Substitutions in a nanobody designed against a plasmid stabilization system protein

The target is a plasmid stabilization system protein, with the sequence: MSRTILLEKHALKFLEKLDKDTACRIVEKLERLENDSIPPDARKLISLKQSSYRIRVGDYRILYRIEKDSIVVFSINKRSVVYKR

The starting binder is a nanobody, numbered sequentially along its chain: QVQLVESGGGLVQAGGSLRLSCAASGYTSDIIWVGWFRQAPGKEREGVAAMSRRSNLILYADSVKGRFTISRDKGKNTVYLQMDSLKPEDTATYYCAALTGVLFRRYVDHWGQGTQVTVSS

Folding the sequences together gives this model.
């Protein structure tokens, strides 16, 4: 049985706002988690209680956690150049 | 040229199960996902589950996680939706859909005609 990737509501809504090309690139990266849930570029988020990781696609950070039967993407954000006007 | 034919809908009591099938043909090279959407009366059509054509990546709406399972027939262009623990709020017309993008509704290229699922209390 393949791993199920679930996007929590906030991550799903963020992904839906992106242009097609950016959304496709992010989903392609998520597809690779099927074969390797902790790829070499993943960084563990030590401050979180569950096994949680960050991966990147361009300027975007994707945060996910590994649960018993699934990978749960709980955040997708653009990298923190957030103070630009 | 893409053709999607759904079957398996019906009337079922709450707690029951149904299995929907979608026979597909004529995919173009830009069709990347196949999945299921549903539309209840007076509501917008919403994504239920989708499966990548090129990997085992599967997406579910939160409302159906753990109750519905999407799958496909190996070697055939048939996609299934196994629906267990059905609730009255699952009542809707269910549509098979072929998608050119990675998001549910926004990138649907082709819709099937739909099959009715009615869950009685």
């Amino acid at each position: 049985m393949s791993r199920t990737i679930l996007l929590e509501k906030h991550a799903l809504k963020f992904l839906e706002k992106l242009d097609k090309d950016t959304a496709c690139r992010i989903v392609e990266k998520l597809e690779r988690l099927e074969n390797d849930s902790i790829p070499p570029d993943a960084r563990k988020l030590i401050s979180l209680k569950q096994s949680s990781y960050r991966i990147r696609v361009g300027d975007y950070r994707i945060l996910y956690r590994i649960e018993k039967d699934s990978i749960v993407v709980f955040s997708i954000n653009k990298r923190s150049v957030v103070y630009k006007r | 040229q893409v053709q999607l034919v759904e079957s398996g809908g019906g009337l079922v009591q709450a707690g029951g199960s149904l299995r929907l099938s979608c026979a597909a043909s004529g995919y173009t090279s830009d069709i990347i996902w196949v999945g299921w959407f549903r539309q209840a009366p007076g509501k917008e059509r919403e994504g239920v589950a989708a499966m990548s054509r090129r990997s085992n990546l599967i997406l579910y709406a939160d409302s159906v996680k753990g109750r519905f399972t999407i799958s496909r027939d190996k070697g055939k262009n048939t996609v299934y939706l196994q629906m267990d623990s059905l609730k009255p709020e699952d009542t809707a017309t269910y549509y098979c859909a072929a998608l050119t993008g990675v998001l549910f509704r926004r990138y649907v290229d082709h819709w099937g005609q739909g099959t009715q699922v009615t869950v009685s209390s």

All structures and outcomes below come from computational prediction, not measurement, and real binding may differ.

Round 1 makes L103P and Y107N in the binder's CDR3, and predicted binding is greatly improved. The starting design has no reliable placement on the target, whereas the variant has one. P103 only grazes target E16 and N107 makes no lasting contact, so any benefit may be indirect, perhaps through loop shape. The two effects cannot be separated, and both substitutions are kept in the reference, the best design so far.

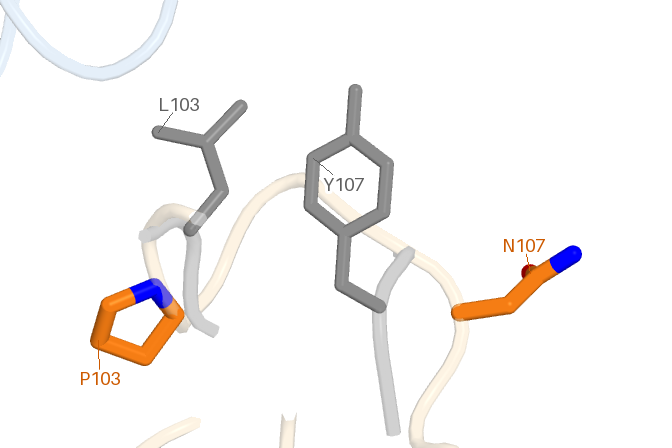
L103P and Y107N, with the old binder laid onto the new pose, old side chains gray and new ones orange; no target residue (blue in close-ups) is near enough to draw. In every panel, a dashed line is a polar contact in that particular model; the text follows the consensus of the predictions, so the two can differ.

In round 2, F104Q in CDR3 is predicted to destabilize the complex severely. F104 lies at the edge of target E16, and with glutamine the binder can no longer be placed with confidence. So light a contact does not explain so large a loss.

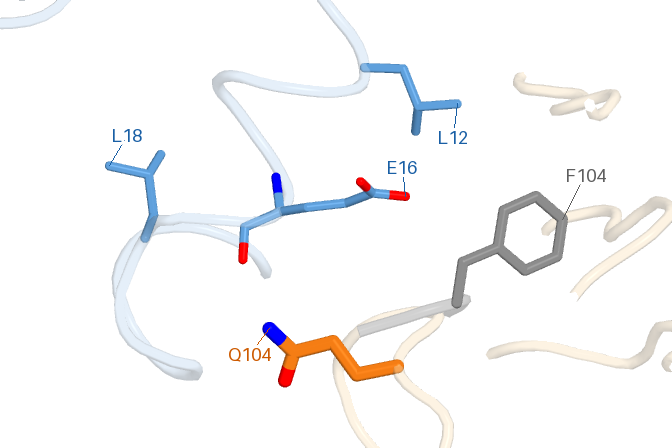
F104Q laid onto the reference pose, with target L12, E16 and L18.

Round 3 tests F104Y, and predicted binding is sharply reduced. The tyrosine, which adds only a hydroxyl, rests more fully against target E16. Binder R54 also gains a salt bridge to target E28, and binder R106 a hydrogen bond to the E16 backbone. These apparent gains leave the result unexplained.

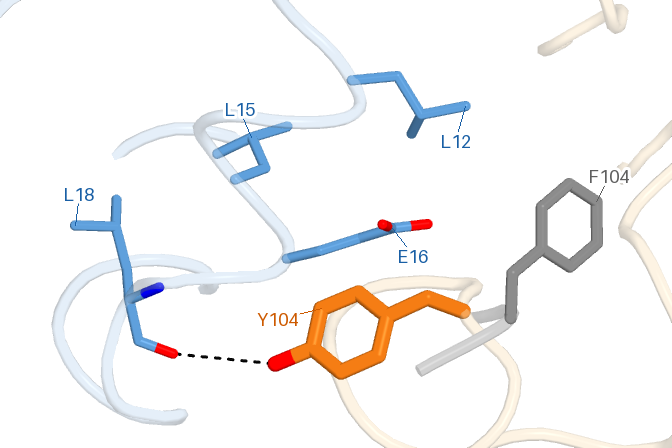
F104Y with target L12, L15, E16 and L18.

Round 4 pairs I58S in CDR2 with R105H in CDR3, which together are predicted to destabilize the complex strongly. I58 lies against T4 and L6 of a target strand and shares a backbone hydrogen bond with I5. The small, polar serine only brushes the strand, and H105 keeps little of the arginine's contact with target E16. The binder shifts, its S52, R54 and S55 lose contacts with target E31, and its K65 approaches the like-charged target R65. A loosened grip on the strand is a plausible cause, though neither substitution is tested alone.

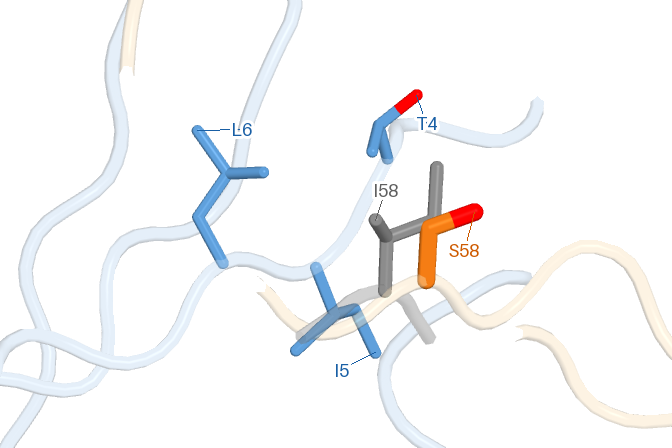
I58S with target T4, I5 and L6.

With L57G in CDR2 and R105Y in CDR3, round 5 shows a large reduction in predicted binding. In the reference, L57 sits against target I5 and E31, and R105 against target E16; the variant has no dependable pose. Glycine removes a hydrophobic side chain and frees the backbone, which could unsettle CDR2, but the tyrosine may also contribute.

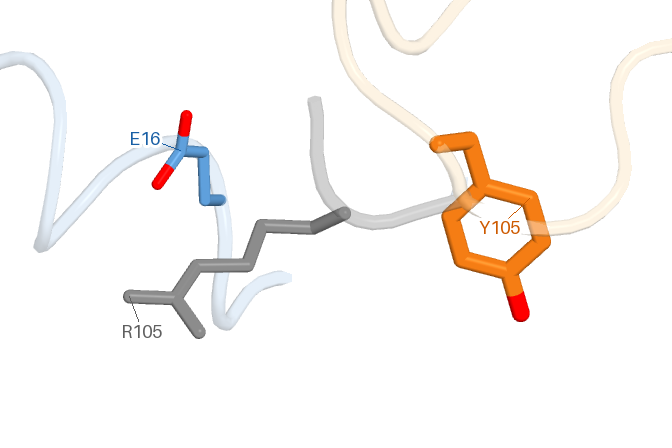
R105Y laid onto the reference pose, with target E16.

Round 6 combines I58L and R105P and leaves predicted binding essentially unchanged, so the reference stays. Unlike serine, leucine preserves both the packing on target T4 and L6 and the backbone bond to I5. P105 gives up the contact with target E16, while binder F104 settles against target L15 and E16. The arginine therefore seems dispensable, at least in this combination.

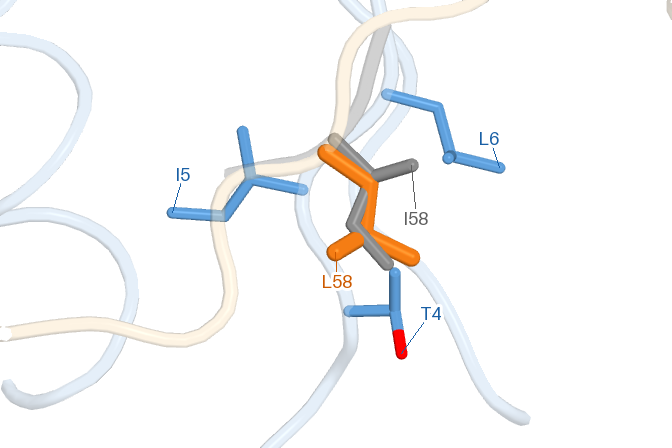
I58L with target T4, I5 and L6.

The CDR2 substitutions of round 7, S52R and N56Q, are predicted to destabilize the complex greatly. S52 donates a hydrogen bond to target E31. N56 hydrogen bonds to target S2 and E34 and pairs its backbone with target I5. No reliable pose remains after the change. Although arginine complements glutamate in charge, both new side chains are longer and may not fit where short polar groups did.

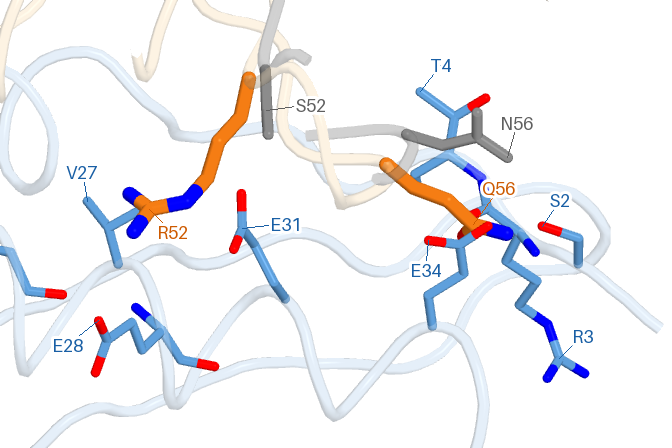
S52R and N56Q laid onto the reference pose, with target residues including S2, T4, E31 and E34.

Round 8 introduces S55N and I58W, also in CDR2, and predicted binding is again much reduced. S55 nestles against target E31 and hydrogen bonds to it, while I58 lines the target strand. The variant's placement is uncertain. Added bulk at either site could prevent this close approach.

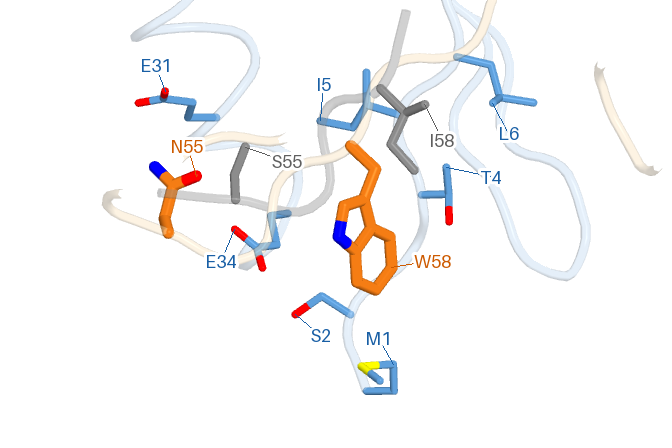
S55N and I58W with target residues including T4, I5, L6, E31 and E34.

In round 9, W33F in CDR1 is predicted to stabilize the complex. Phenylalanine leans on target V27 as tryptophan did, and binder R106 gains a hydrogen bond to the backbone of target E16. The smaller, wholly nonpolar ring may suit the valine better and let CDR3 settle. This variant becomes the reference.

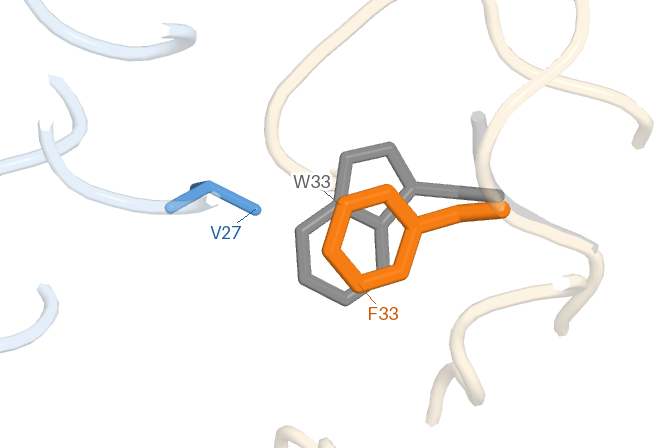
W33F with target V27.

Round 10 joins S55G in CDR2 to V102L in CDR3, and predicted binding is heavily reduced. L102 extends the valine's contact with target A23 to L15 and E16, but G55 has no hydroxyl to offer target E31 and loses contact. Binder I32 and N56 make new contacts, yet binder R54 loses its salt bridge to target E31, N56 its backbone bond to target E34, and T100 its hydrogen bond to target K20. The extra packing apparently does not repay these polar losses, whichever substitution causes them.

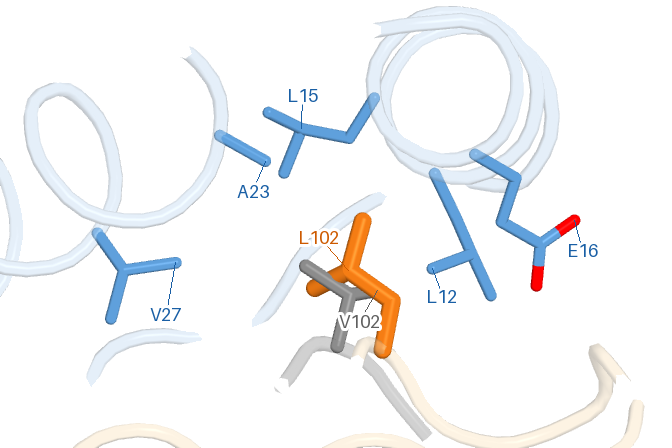
V102L with target L12, L15, E16, A23 and V27.

R54M, the CDR2 substitution of round 11, is predicted to destabilize the complex. The arginine lies along target E31 and forms a salt bridge with it, whereas the long but uncharged methionine makes no persistent contact. This single change suggests that positive charge is useful beside the acidic patch.

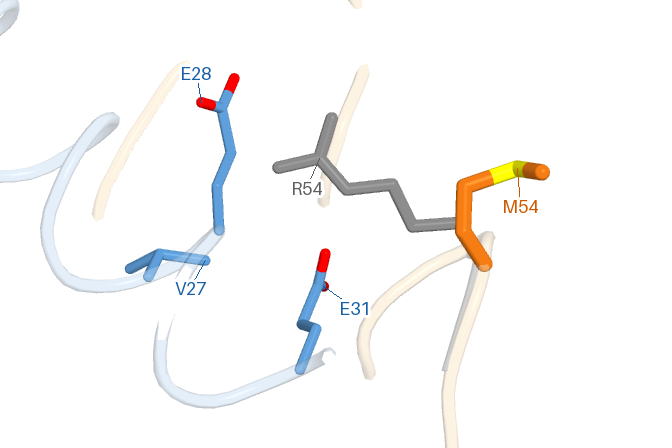
R54M with target V27, E28 and E31.

Round 12 makes L57V in CDR2, and predicted binding is reduced. Valine still touches target I5 and E31 but trades target V27 for L30. Binder V102 gains contact with target E16, while binder S52 and R54 lose their bonds to E31. The longer leucine probably helps hold its polar neighbours in register with that glutamate.

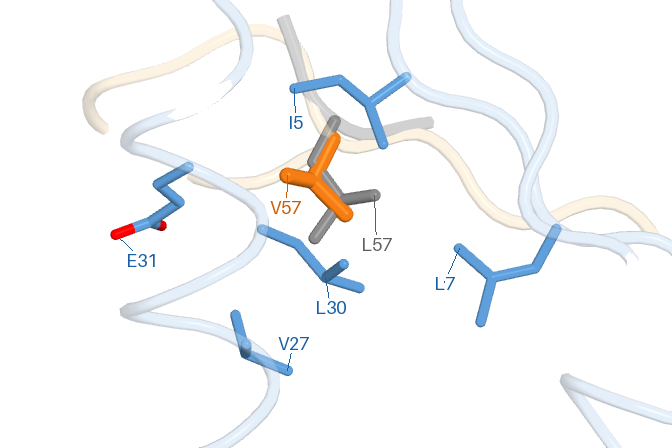
L57V with target I5, L7, V27, L30 and E31.

In round 13, the CDR3 pair F104W and N107I is predicted to destabilize the complex. Tryptophan keeps the contact with target E16, adds a hydrogen bond to it and reaches target L12, and binder P103 also meets E16. However, I107 loses the asparagine's faint contact with target K20, and binder R106 loses its bond to the E16 backbone. As with tyrosine, more contact at position 104 does not accompany a better prediction, although the isoleucine could be responsible here.

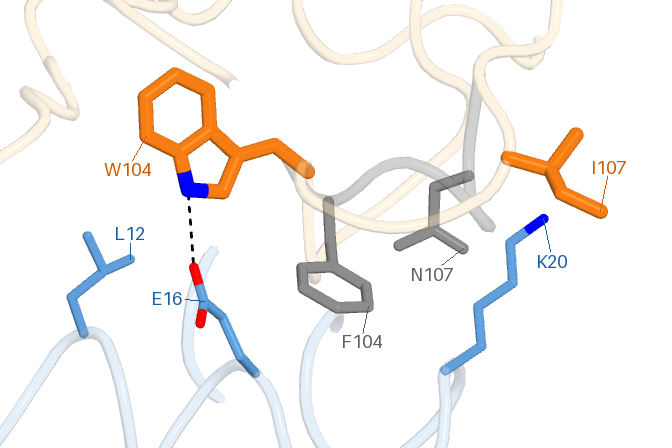
F104W and N107I with target L12, E16 and K20.

Round 14 brings together I58L and F104Q, and predicted binding is improved, making this the new reference. L58 retains the packing on target T4 and L6 and the backbone bond to I5, and Q104 rests on target E16 as phenylalanine did. These matching contacts do not explain the gain. F104Q alone was strongly unfavorable in round 2, so its effect appears to depend on context, which now includes F33 and L58.

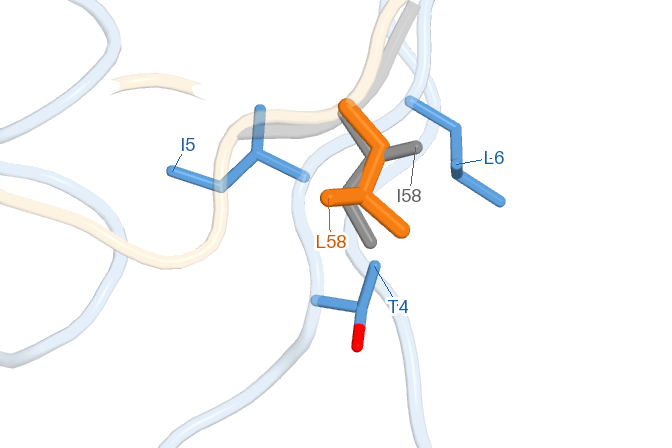
I58L with target T4, I5 and L6.

For S52I and L59A in CDR2, tested in round 15, predicted binding is drastically reduced. Isoleucine cannot reproduce the serine's hydrogen bond to target E31, and alanine is probably too short to cover target L7 and L12 as L59 does. Either loss could explain why the variant finds no convincing pose.

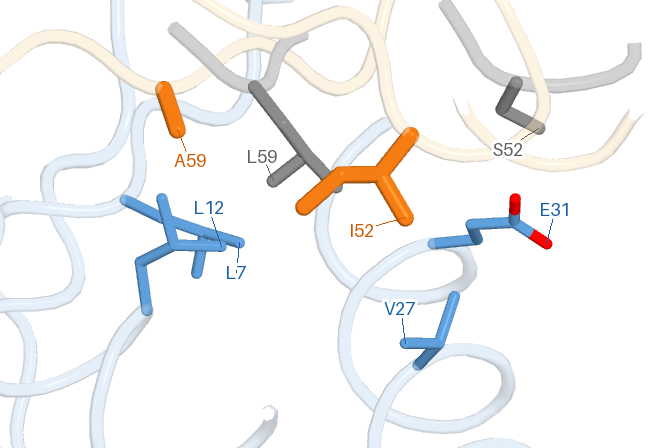
S52I and L59A with target L7, L12, V27 and E31.

Round 16 makes Q104V and N107D in CDR3, with little difference in predicted binding, and neither is kept. Valine takes over the contact with target E16, suggesting that the glutamine's amide is not essential. D107 sits more closely against target K20 than asparagine did, but these opposite charges bring the variant no clear advantage.

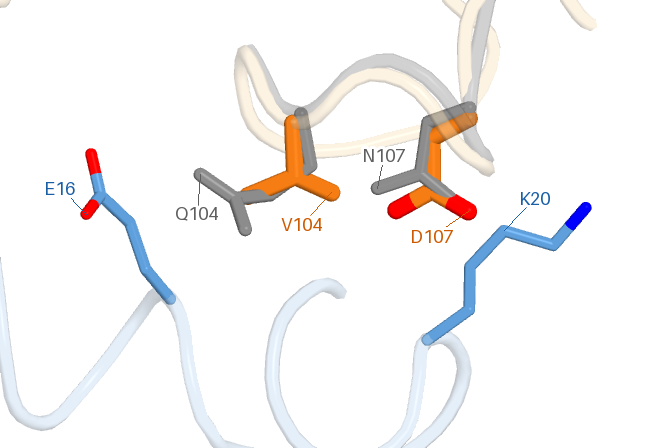
Q104V and N107D with target E16 and K20.

The best design overall is that of round 14. It carries W33F, I58L, L103P, F104Q and Y107N, has a confidently modelled interface and is predicted to bind far better than the starting nanobody.

Its sequence is: QVQLVESGGGLVQAGGSLRLSCAASGYTSDIIFVGWFRQAPGKEREGVAAMSRRSNLLLYADSVKGRFTISRDKGKNTVYLQMDSLKPEDTATYYCAALTGVPQRRNVDHWGQGTQVTVSS

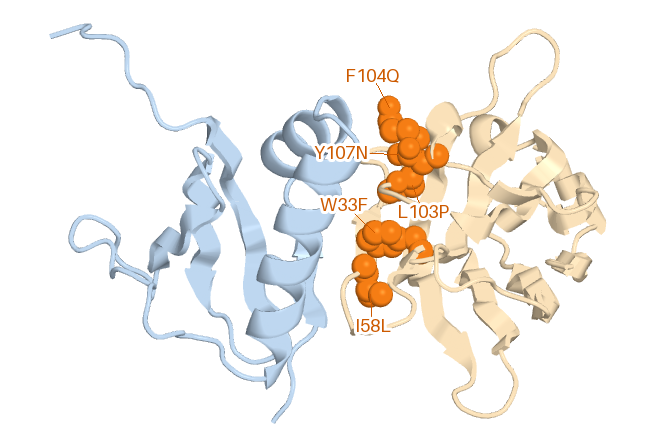
The final complex, with the target pale blue, the binder pale orange and the side chains that differ from the start as orange spheres.

The predictions favor a binder whose CDR2 carries the interface. The backbones of N56 and L58 pair with target I5, and aliphatic side chains cover the surrounding surface: leucine at 57 on target I5 and E31, leucine or isoleucine at 58 on target T4 and L6, and leucine at 59 on target L7 and L12. The target's acidic residues are best met by serines at 52 and 55 and arginine at 54 around E31, with asparagine at 56 beside E34. Outside CDR2, phenylalanine is preferred to tryptophan at 33, against target V27, and framework D62 and K65 touch target K9 and the L7 backbone.

In CDR3, the favored design keeps P103 and N107, with T100 bonded to target K20, V102 against target L15 and R106 bonded to the backbone of target E16 and L18. Position 104 accepts phenylalanine, glutamine or valine depending on context, while variants with tyrosine or tryptophan fare worse. The predictions argue against shortening the CDR2 leucines, removing the charge or hydroxyls that face target E31, or crowding CDR2 with larger side chains, though much of this evidence comes from paired substitutions.